# Mutating a nanobody against a prophage protein

The target is a prophage protein, or possibly one domain of it: MEKVNIKVATVSVLSGISEIKKVATDYPSTWNDFPTAIYRTVNTPHFVDGSGEELQTKWSITIELYSKSSLTTIVNNIIEQFGDIGFTGTQRDANTADLKRVIIELSAIVDNKTKYVYSK

The starting design is a 117-residue nanobody: QVQLQESGGGLVQPGGSLRLSCAASGSRYRFNEMGWYRQAPGKQRELVAAIVLNGRTDYADSVKGRFTISRDNAKNTVYLQMNSLKPEDTAVYYCTAFLLLTLLEYWGQGTQVTVSS

Structure prediction before any mutation:
Amino acid sequence: MEKVNIKVATVSVLSGISEIKKVATDYPSTWNDFPTAIYRTVNTPHFVDGSGEELQTKWSITIELYSKSSLTTIVNNIIEQFGDIGFTGTQRDANTADLKRVIIELSAIVDNKTKYVYSK
Amino acid sequence: QVQLQESGGGLVQPGGSLRLSCAASGSRYRFNEMGWYRQAPGKQRELVAAIVLNGRTDYADSVKGRFTISRDNAKNTVYLQMNSLKPEDTAVYYCTAFLLLTLLEYWGQGTQVTVSS
Repeated sequence: MEKVNIKVATVSVLSGISEIKKVATDYPSTWNDFPTAIYRTVNTPHFVDGSGEELQTKWSITIELYSKSSLTTIVNNIIEQFGDIGFTGTQRDANTADLKRVIIELSAIVDNKTKYVYSK
Repeated sequence: QVQLQESGGGLVQPGGSLRLSCAASGSRYRFNEMGWYRQAPGKQRELVAAIVLNGRTDYADSVKGRFTISRDNAKNTVYLQMNSLKPEDTAVYYCTAFLLLTLLEYWGQGTQVTVSS
């Protein structure tokens, strides 16, 4: 059974926010684009049936936002959009010496047949 | 039902150009993301380019500066302009479309691109 592609969902949310100038999976060698979002996704089996089919998958999403100015509006937009599709989690300020940084961690369990999403 | 139809593949000499098109039908909604993946023999499928509804793009490093993705939102159609083609660009190219609200991802049947002298 094909897993729901939460990596594409993550890119769709982040790239759809016009205030975010760059979306990437890798840290840039030179920081020229602000705001920048760096994201990672991880998935693990949550429920596998007796035939070995992965029916439910736990997805974890990590988003790091970097900017020279406030990230509050962008963070709220991200949390709202992911909340609308059933992902919930935490956010924290983690500023560096030179940049504002917010780290967002989201997770949910996704049913690969029904596409239903459980936040637990 | 949603269907994706690719066109524009073929055989081209190194340094040449091709334009791929993919028309999506059967959806009331515009897709949040459309894109192109490719798969060469013996390799894993890889993202080539993606474009979201507001026009923002993402490219694989291997194609940056040579390929340009665009979309016509009114026609639910995505395009890939491929310039300065190299033998390593030889692959089956797949159109994709993603609908965020339902978390559904759609794939075309693929179109062969062959870059050979």

All structures and outcomes here are computed rather than measured, with each predicted complex scored at its binding interface. Residues are numbered sequentially along each chain, not by an antibody scheme.

The nanobody sits against a helical stretch near the target's N-terminus. In CDR1, its Glu33 hydrogen-bonds to target Ser12. In CDR2, Val52 and Arg56 rest on target Ser15, while Asn54 hydrogen-bonds to the target backbone at Ser15 and Gly16, and Arg56 at Ser15 and Ile20. In CDR3, Phe98 lies on target Val8 and Ala9, Leu100 on Ala9 and Val13, Leu103 on Val4 and Ile6, and Leu104 on Lys115.

Each step mutates the nanobody and is compared with the working design, the best so far.

1. Leu101→Gln changes a CDR3 residue that has no steady contact with the target. The variant comes out behind in the prediction and has no reliable pose. Leu101 has no lasting contact to lose, so the interface does not explain this result.

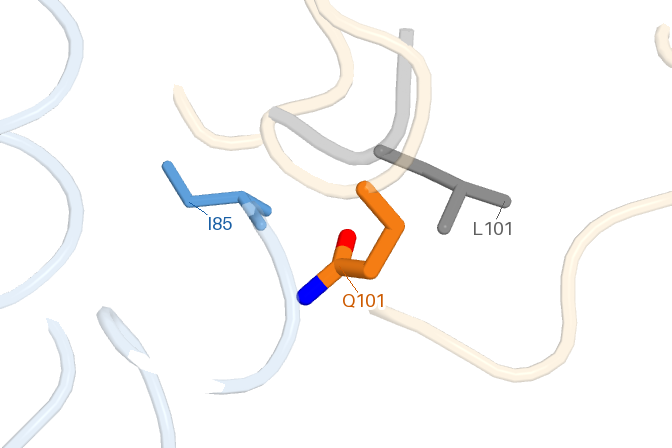
Leu101→Gln near target Ile85, with the old side chain gray, the new one orange and target residues blue, as in all close-ups. The close-ups each come from a single predicted structure, whose polar contacts are dashed; only those that persist from model to model count as bonds in the text.

2. Asn54→Pro and Leu100→Ile alter the CDR2 residue bonded to the backbone of target Ser15 and Gly16, and the CDR3 residue lying on Ala9 and Val13. The pair is inferior by the score, and its placement is uncertain. Proline cannot donate hydrogen bonds and restricts the loop, making it a plausible cause, though the two mutations are not separated.

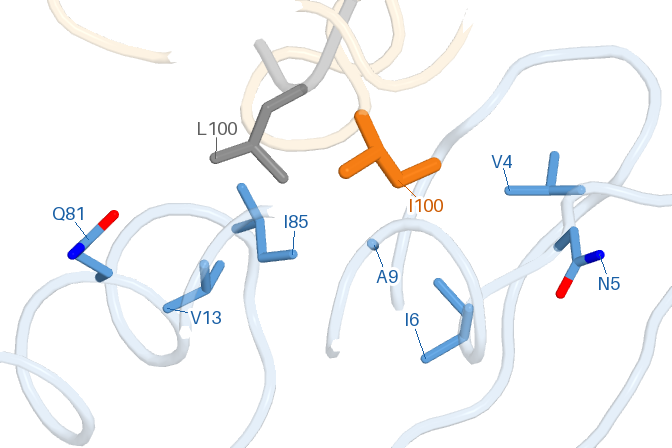
Leu100→Ile with target residues including Ala9, Val13 and Ile85.

3. Glu33→Leu replaces the CDR1 hydrogen bond to target Ser12, and Leu100→Ile again changes the residue on Ala9 and Val13. This variant comes out far ahead in the prediction and becomes the working design. Leu33 only grazes target Val8, Val11 and Ser12, while Ile100 rests on Ser12 and Val13. Removing a charge from beside a largely nonpolar helix face may be worth more than the lost bond, although the gain belongs to the pair.

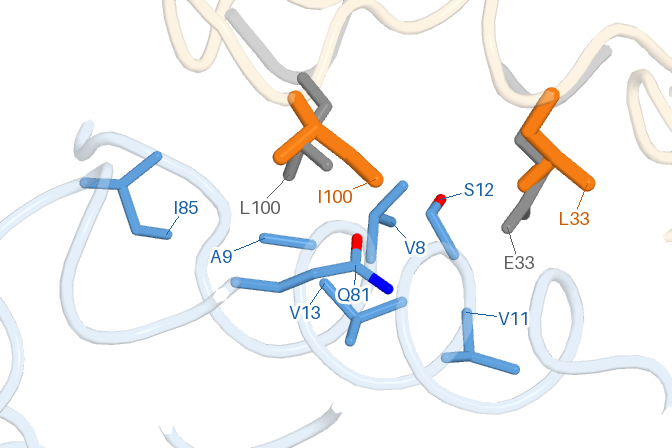
Glu33→Leu and Leu100→Ile with target Val8, Val11, Ser12 and Val13.

4. Arg56→Thr shortens the CDR2 residue that lies on target Ser15 and bonds to the backbone of Ser15, Ile17 and Ile20. Leu103→Tyr enlarges the CDR3 residue on Val4 and Ile6. By the score the result is far inferior, with no dependable pose. Threonine probably cannot reach the same backbone groups, and tyrosine may be too bulky for its site.

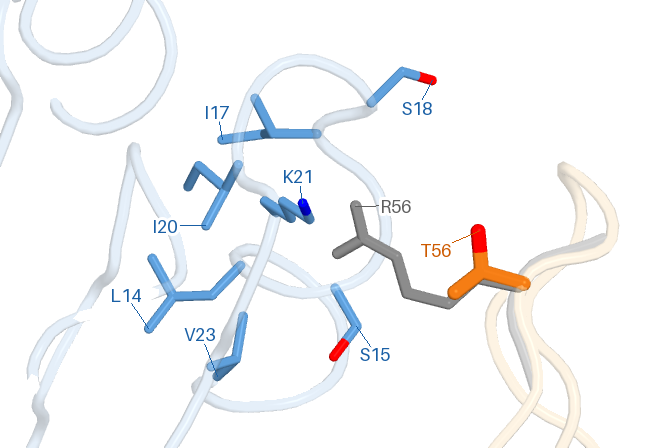
Arg56→Thr, overlaid on the earlier pose, with target Ser15, Ile17 and Ile20.

5. Leu103→Lys and Glu105→Thr change two CDR3 residues, the first packed against target Val4 and Ile6, the second hydrogen-bonded to Asn5. The prediction puts the variant far behind and cannot place it confidently. Lysine would bring a charge onto a nonpolar patch, and threonine may be too short to reach Asn5.

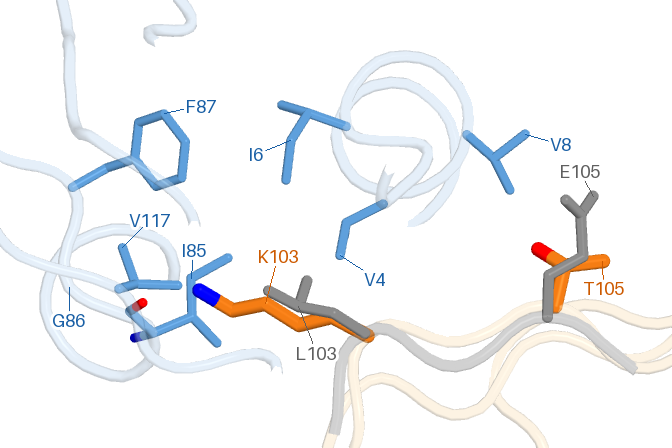
Leu103→Lys and Glu105→Thr, overlaid on the earlier pose, with target Val4, Ile6 and Ile85.

6. Leu101→Gln is tried again, now alongside Leu33 and Ile100, with Leu101 still lacking a steady target contact. It is superior by the score and joins the working design. Gln101 makes no steady contact either, but its neighbors shift. Ile100 moves from target Ser12 and Val13 to Ala9 and Ile85, and Leu103 trades its contact with Ile6 for a backbone-to-backbone hydrogen bond with Asn5. The benefit seems indirect and, given step 1, dependent on the surrounding sequence.

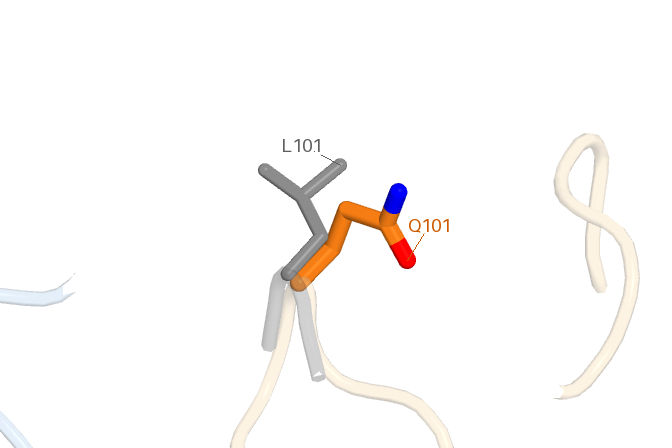
Leu101→Gln, with no target residue near enough to draw.

7. Asn54→Arg changes the residue bonded to the backbone of target Ser15 and Gly16, and Leu104→Thr changes a CDR3 residue now lying along Glu2, Lys3 and Val4. Together they come out far behind in the prediction, without a settled pose. Arginine may be too long to reproduce asparagine's close bonds, while threonine offers less packing surface than leucine.

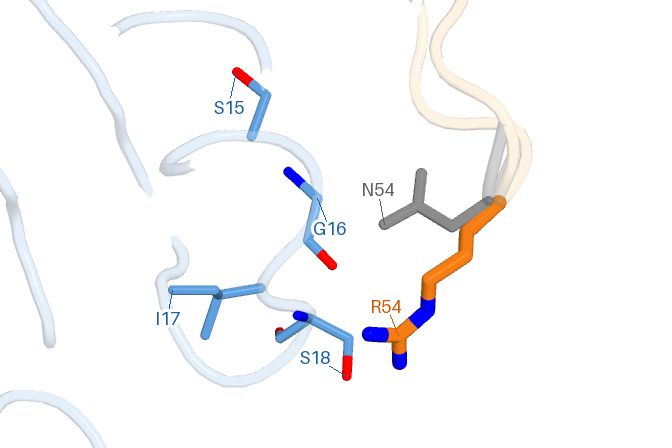
Asn54→Arg, overlaid on the earlier pose, with target Ser15 through Ser18.

8. Asn54→His and Arg56→Thr replace both CDR2 residues that bond to the target backbone, at Ser15, Gly16 and Ile20. The variant is far inferior by the score, and no trustworthy pose emerges. Both new side chains can form hydrogen bonds, but probably not with the reach and geometry this site requires.

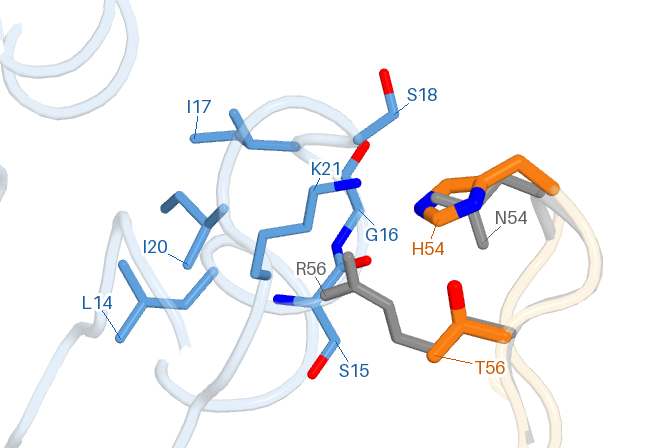
Asn54→His and Arg56→Thr, overlaid on the earlier pose, with target Ser15, Gly16 and Ile20.

9. Arg56→Asp reverses the charge of the residue bonded to the backbone of target Ser15 and Ile20, and Ile100→Ala trims the one on Ala9 and Ile85. In the prediction this pair falls far behind, its position unresolved. Aspartate has no side-chain donor for backbone carbonyls, and alanine would leave nonpolar surface uncovered. Either could account for the loss.

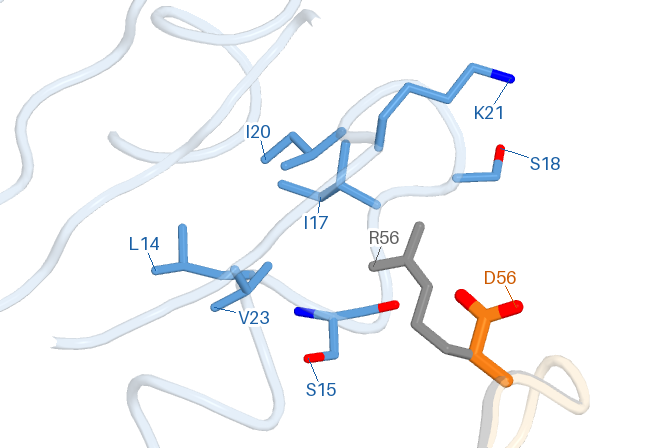
Arg56→Asp, overlaid on the earlier pose, with target Ser15, Ile20 and Lys21.

10. Leu33→Ser and Val52→Asn put polar groups where the nanobody brushes target Val8, Val11 and Ser12 and where it rests on Ser15. The score rates the result far inferior. Ser33 just reaches Ser12, while Asn52 stays on Ser15 and adds a hydrogen bond to the Ser12 backbone. That bond may not repay the cost of taking polar groups out of water.

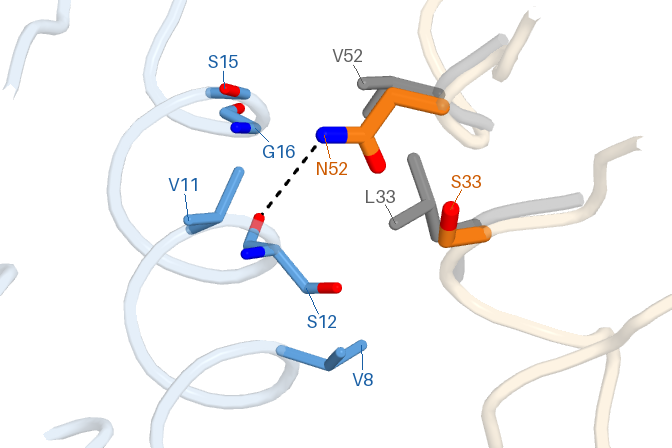
Leu33→Ser and Val52→Asn with target Val8, Val11, Ser12 and Ser15.

11. Phe98→Met changes the CDR3 ring covering target Val8, Ala9 and Ser12. Leu103→Met changes the residue that touches Val4 and Ile85 and pairs its backbone with Asn5. The variant comes out behind in the prediction. Met98 keeps Val8 and Ala9 but loses Ser12. Met103 keeps the backbone bond and Ile85, leaves Val4, and reaches Ile6, Ala9, Phe87 and Val117. That wider reach may not compensate for losing a broad, rigid ring against the helix.

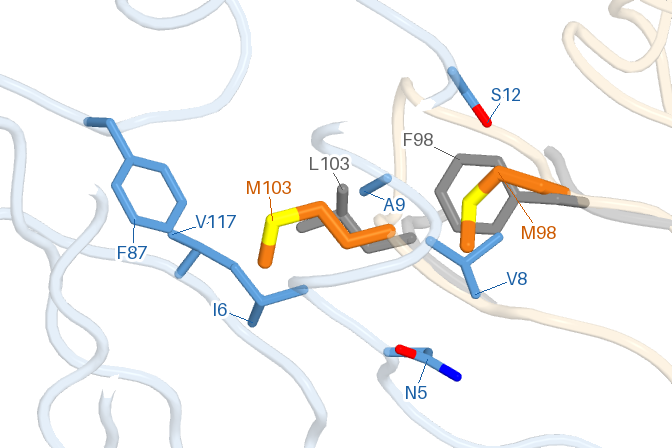
Phe98→Met and Leu103→Met with target Ile6, Val8, Ala9, Ser12 and Phe87.

12. Leu103→Asn alters the residue on target Val4 and Ile85 that is backbone-paired with Asn5. Glu105→Pro alters one that pairs its backbone with Lys3 and also bonds to Asn5. Far inferior by the score, the variant has no convincing pose. Asparagine is a poor match for nonpolar neighbors, and proline lacks the backbone NH that such pairing can require.

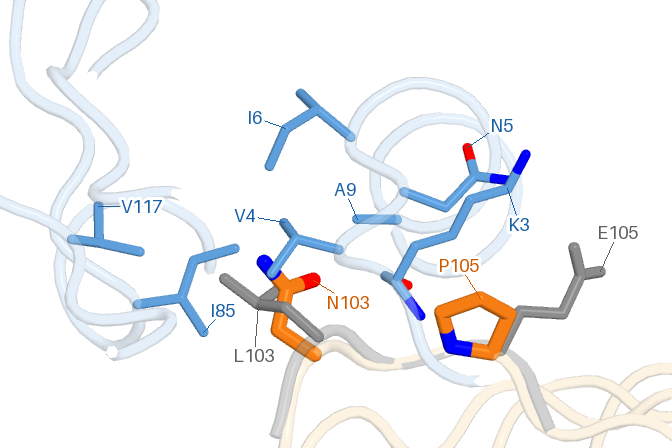
Leu103→Asn and Glu105→Pro, overlaid on the earlier pose, with target Lys3, Val4, Asn5 and Ile85.

13. Asn54→Asp swaps an amide for a similarly sized carboxylate in the residue bonded to the backbone of target Ser15 and Gly16. It comes out far behind in the prediction, which finds no reliable placement. This single mutation shows that position 54 matters in its own right. Asparagine's NH2 probably donates to backbone carbonyls, which aspartate would repel. The proline, arginine and histidine variants are consistent with a need for a compact donor.

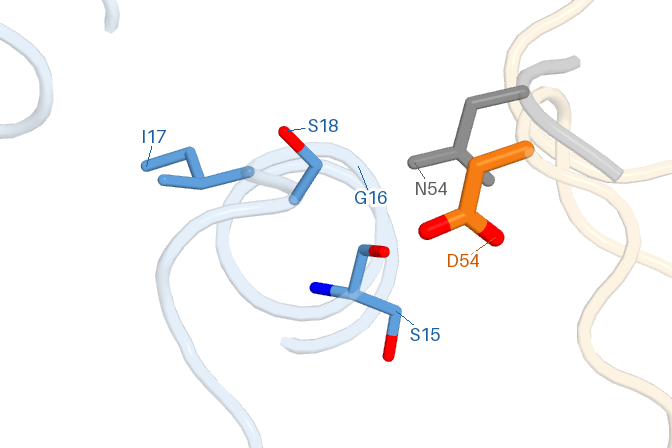
Asn54→Asp with target Ser15 through Ser18.

14. Leu104→Tyr and Tyr106→Lys change CDR3 residues at the target's N-terminus, where Leu104 touches Glu2, Lys3 and Val4, and Tyr106 touches Glu2. The score is about level, so the working design stays. Neither new residue holds a steady contact, and nearby packing shifts, with Ile100 returning to target Ser12 and Val13 and Leu103 regaining Ile6. The lost N-terminal contacts appear to be dispensable.

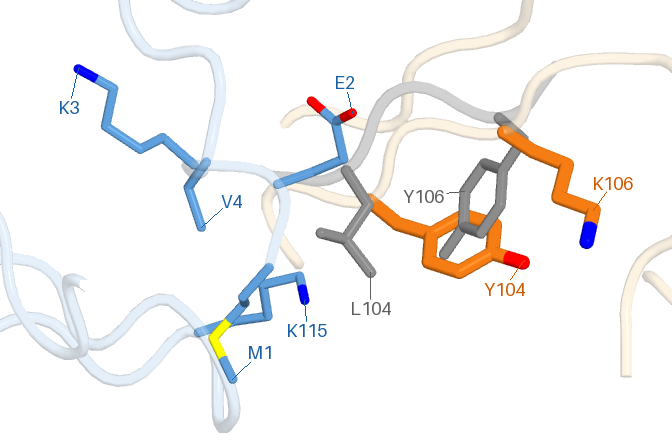
Leu104→Tyr and Tyr106→Lys with target Glu2, Lys3, Val4 and Lys115.

15. Ile100→Leu reshapes the residue on target Ala9 and Ile85, and Leu103→Met the one on Val4 and Ile85 that is backbone-paired with Asn5. The prediction is essentially a tie, and neither mutation is kept. Leu100 adds target Val13, while Met103 preserves leucine's contacts. Both sites seem to accept similar nonpolar side chains, which points tentatively to Phe98→Met as the liability in step 11.

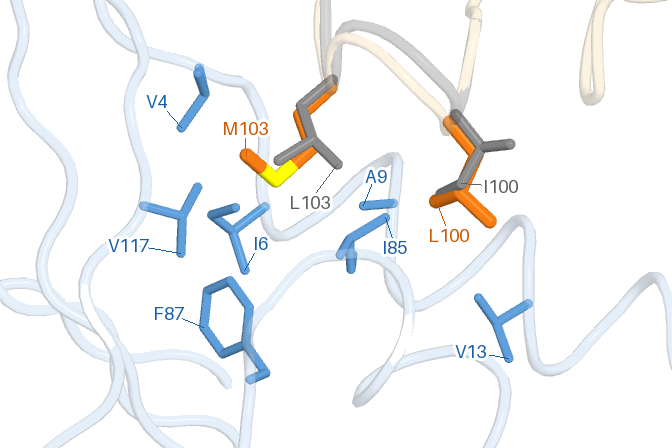
Ile100→Leu and Leu103→Met with target Val4, Ala9, Val13 and Ile85.

16. Arg28→Thr changes a CDR1 residue with no steady target contact, and Ile100→Leu again changes the one on Ala9 and Ile85. The pair comes out ahead in the prediction and is carried forward. Thr28 also lacks a steady contact, whereas Leu100 spans target Ala9, Val13 and Ile85. Leu103 regains Ile6 but loses its backbone bond to Asn5, and Leu104 leaves Glu2 and Lys3. Leucine's wider coverage may help, but it also appeared in the tie at step 15, so neither mutation can take sole credit.

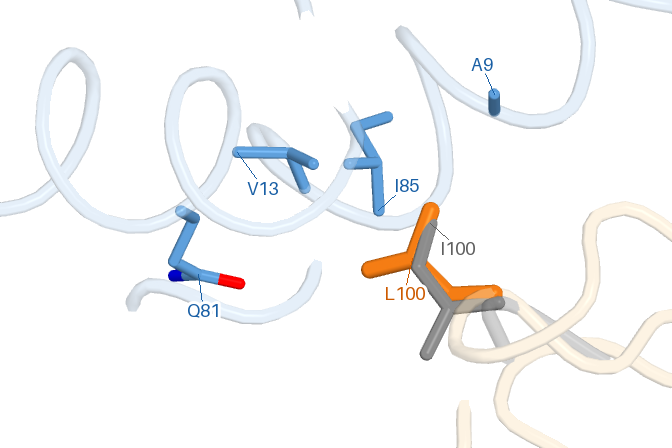
Ile100→Leu with target Ala9, Val13, Gln81 and Ile85.

17. Val52→Asn, now alone, changes the residue resting on target Ser15. It is far inferior by the score. Asn52 hydrogen-bonds to the Ser15 backbone, while the nanobody's Asn54 loses its own bond there. The new amide may compete with a better-placed neighbor, and it also removes nonpolar packing. This mutation could be enough to explain step 10.

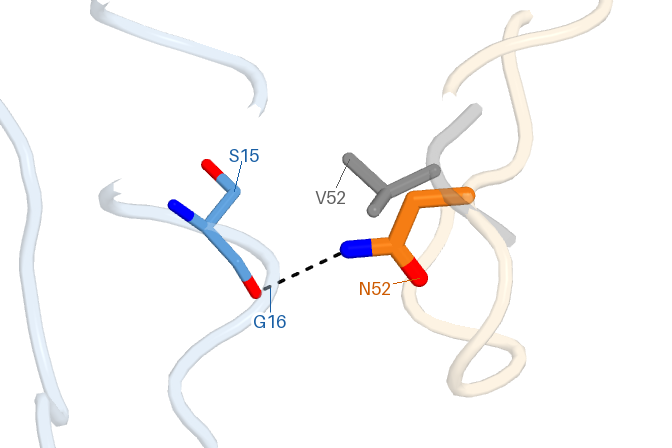
Val52→Asn with target Ser15 and Gly16.

18. Val52→Ile adds one carbon to the same residue on target Ser15. The variant comes out about even in the prediction, and valine stays. Ile52 still lies on Ser15 and finds no new partner, suggesting that nonpolar character matters more here than a small difference in size.

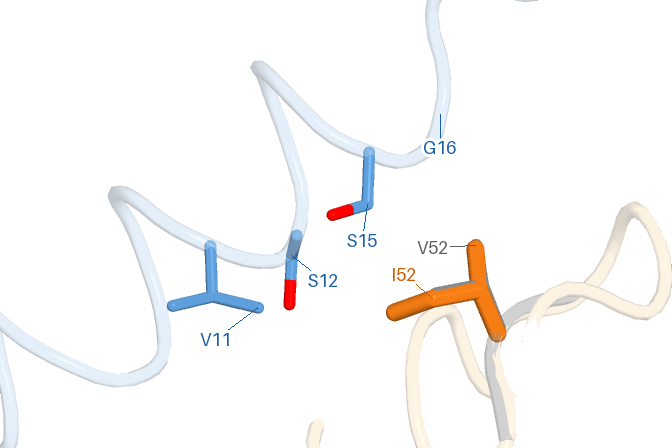
Val52→Ile with target Val11, Ser12, Ser15 and Gly16.

The best design overall is the one from step 16: QVQLQESGGGLVQPGGSLRLSCAASGSTYRFNLMGWYRQAPGKQRELVAAIVLNGRTDYADSVKGRFTISRDNAKNTVYLQMNSLKPEDTAVYYCTAFLLQTLLEYWGQGTQVTVSS

It carries Arg28→Thr, Glu33→Leu and Leu101→Gln, with position 100 back to leucine. It is far superior to the start by the score, and its interface is predicted with confidence. None of the three changed residues is a main contact, so they may act by helping the existing interface settle.

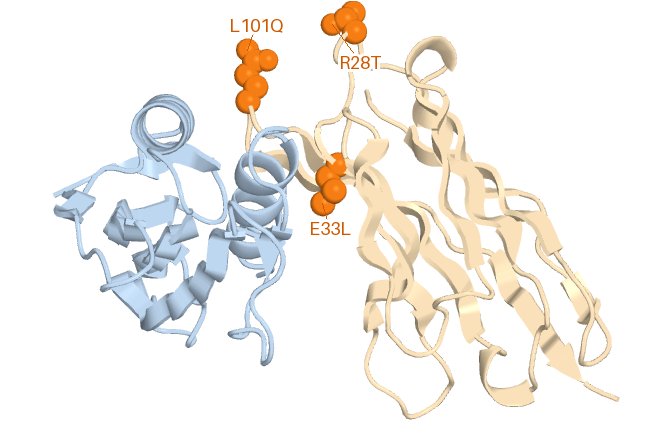
The final complex, with the target pale blue, the nanobody pale orange and side chains that differ from the start as orange spheres.

Against this target, the predictions favor precise hydrogen bonding beside a nonpolar patch. The target backbone at Ser15, Gly16 and Ile20 is best served by the nanobody's Asn54 and Arg56, supported by valine or isoleucine at 52. The evidence is strongest for positions 52 and 54, since Arg56 is only changed in pairs.

On the nonpolar side, they favor Phe98 over target Val8, Ala9 and Ser12, leucine or isoleucine at 100 around Ala9, Val13 and Ile85, and leucine or perhaps methionine at 103 near Val4 and Ile6. Glu105 adds a bond to target Asn5, and Leu33 and Gln101 suit this background, while positions 104 and 106 look more tolerant.

The predictions disfavor asparagine at 52 and aspartate at 54. Less certainly, they disfavor other replacements at 54, short side chains at 56 or 100, methionine at 98, polar or charged residues at 103, and threonine or proline at 105. An added hydrogen bond is no guarantee of better predicted binding, especially when it displaces one already there.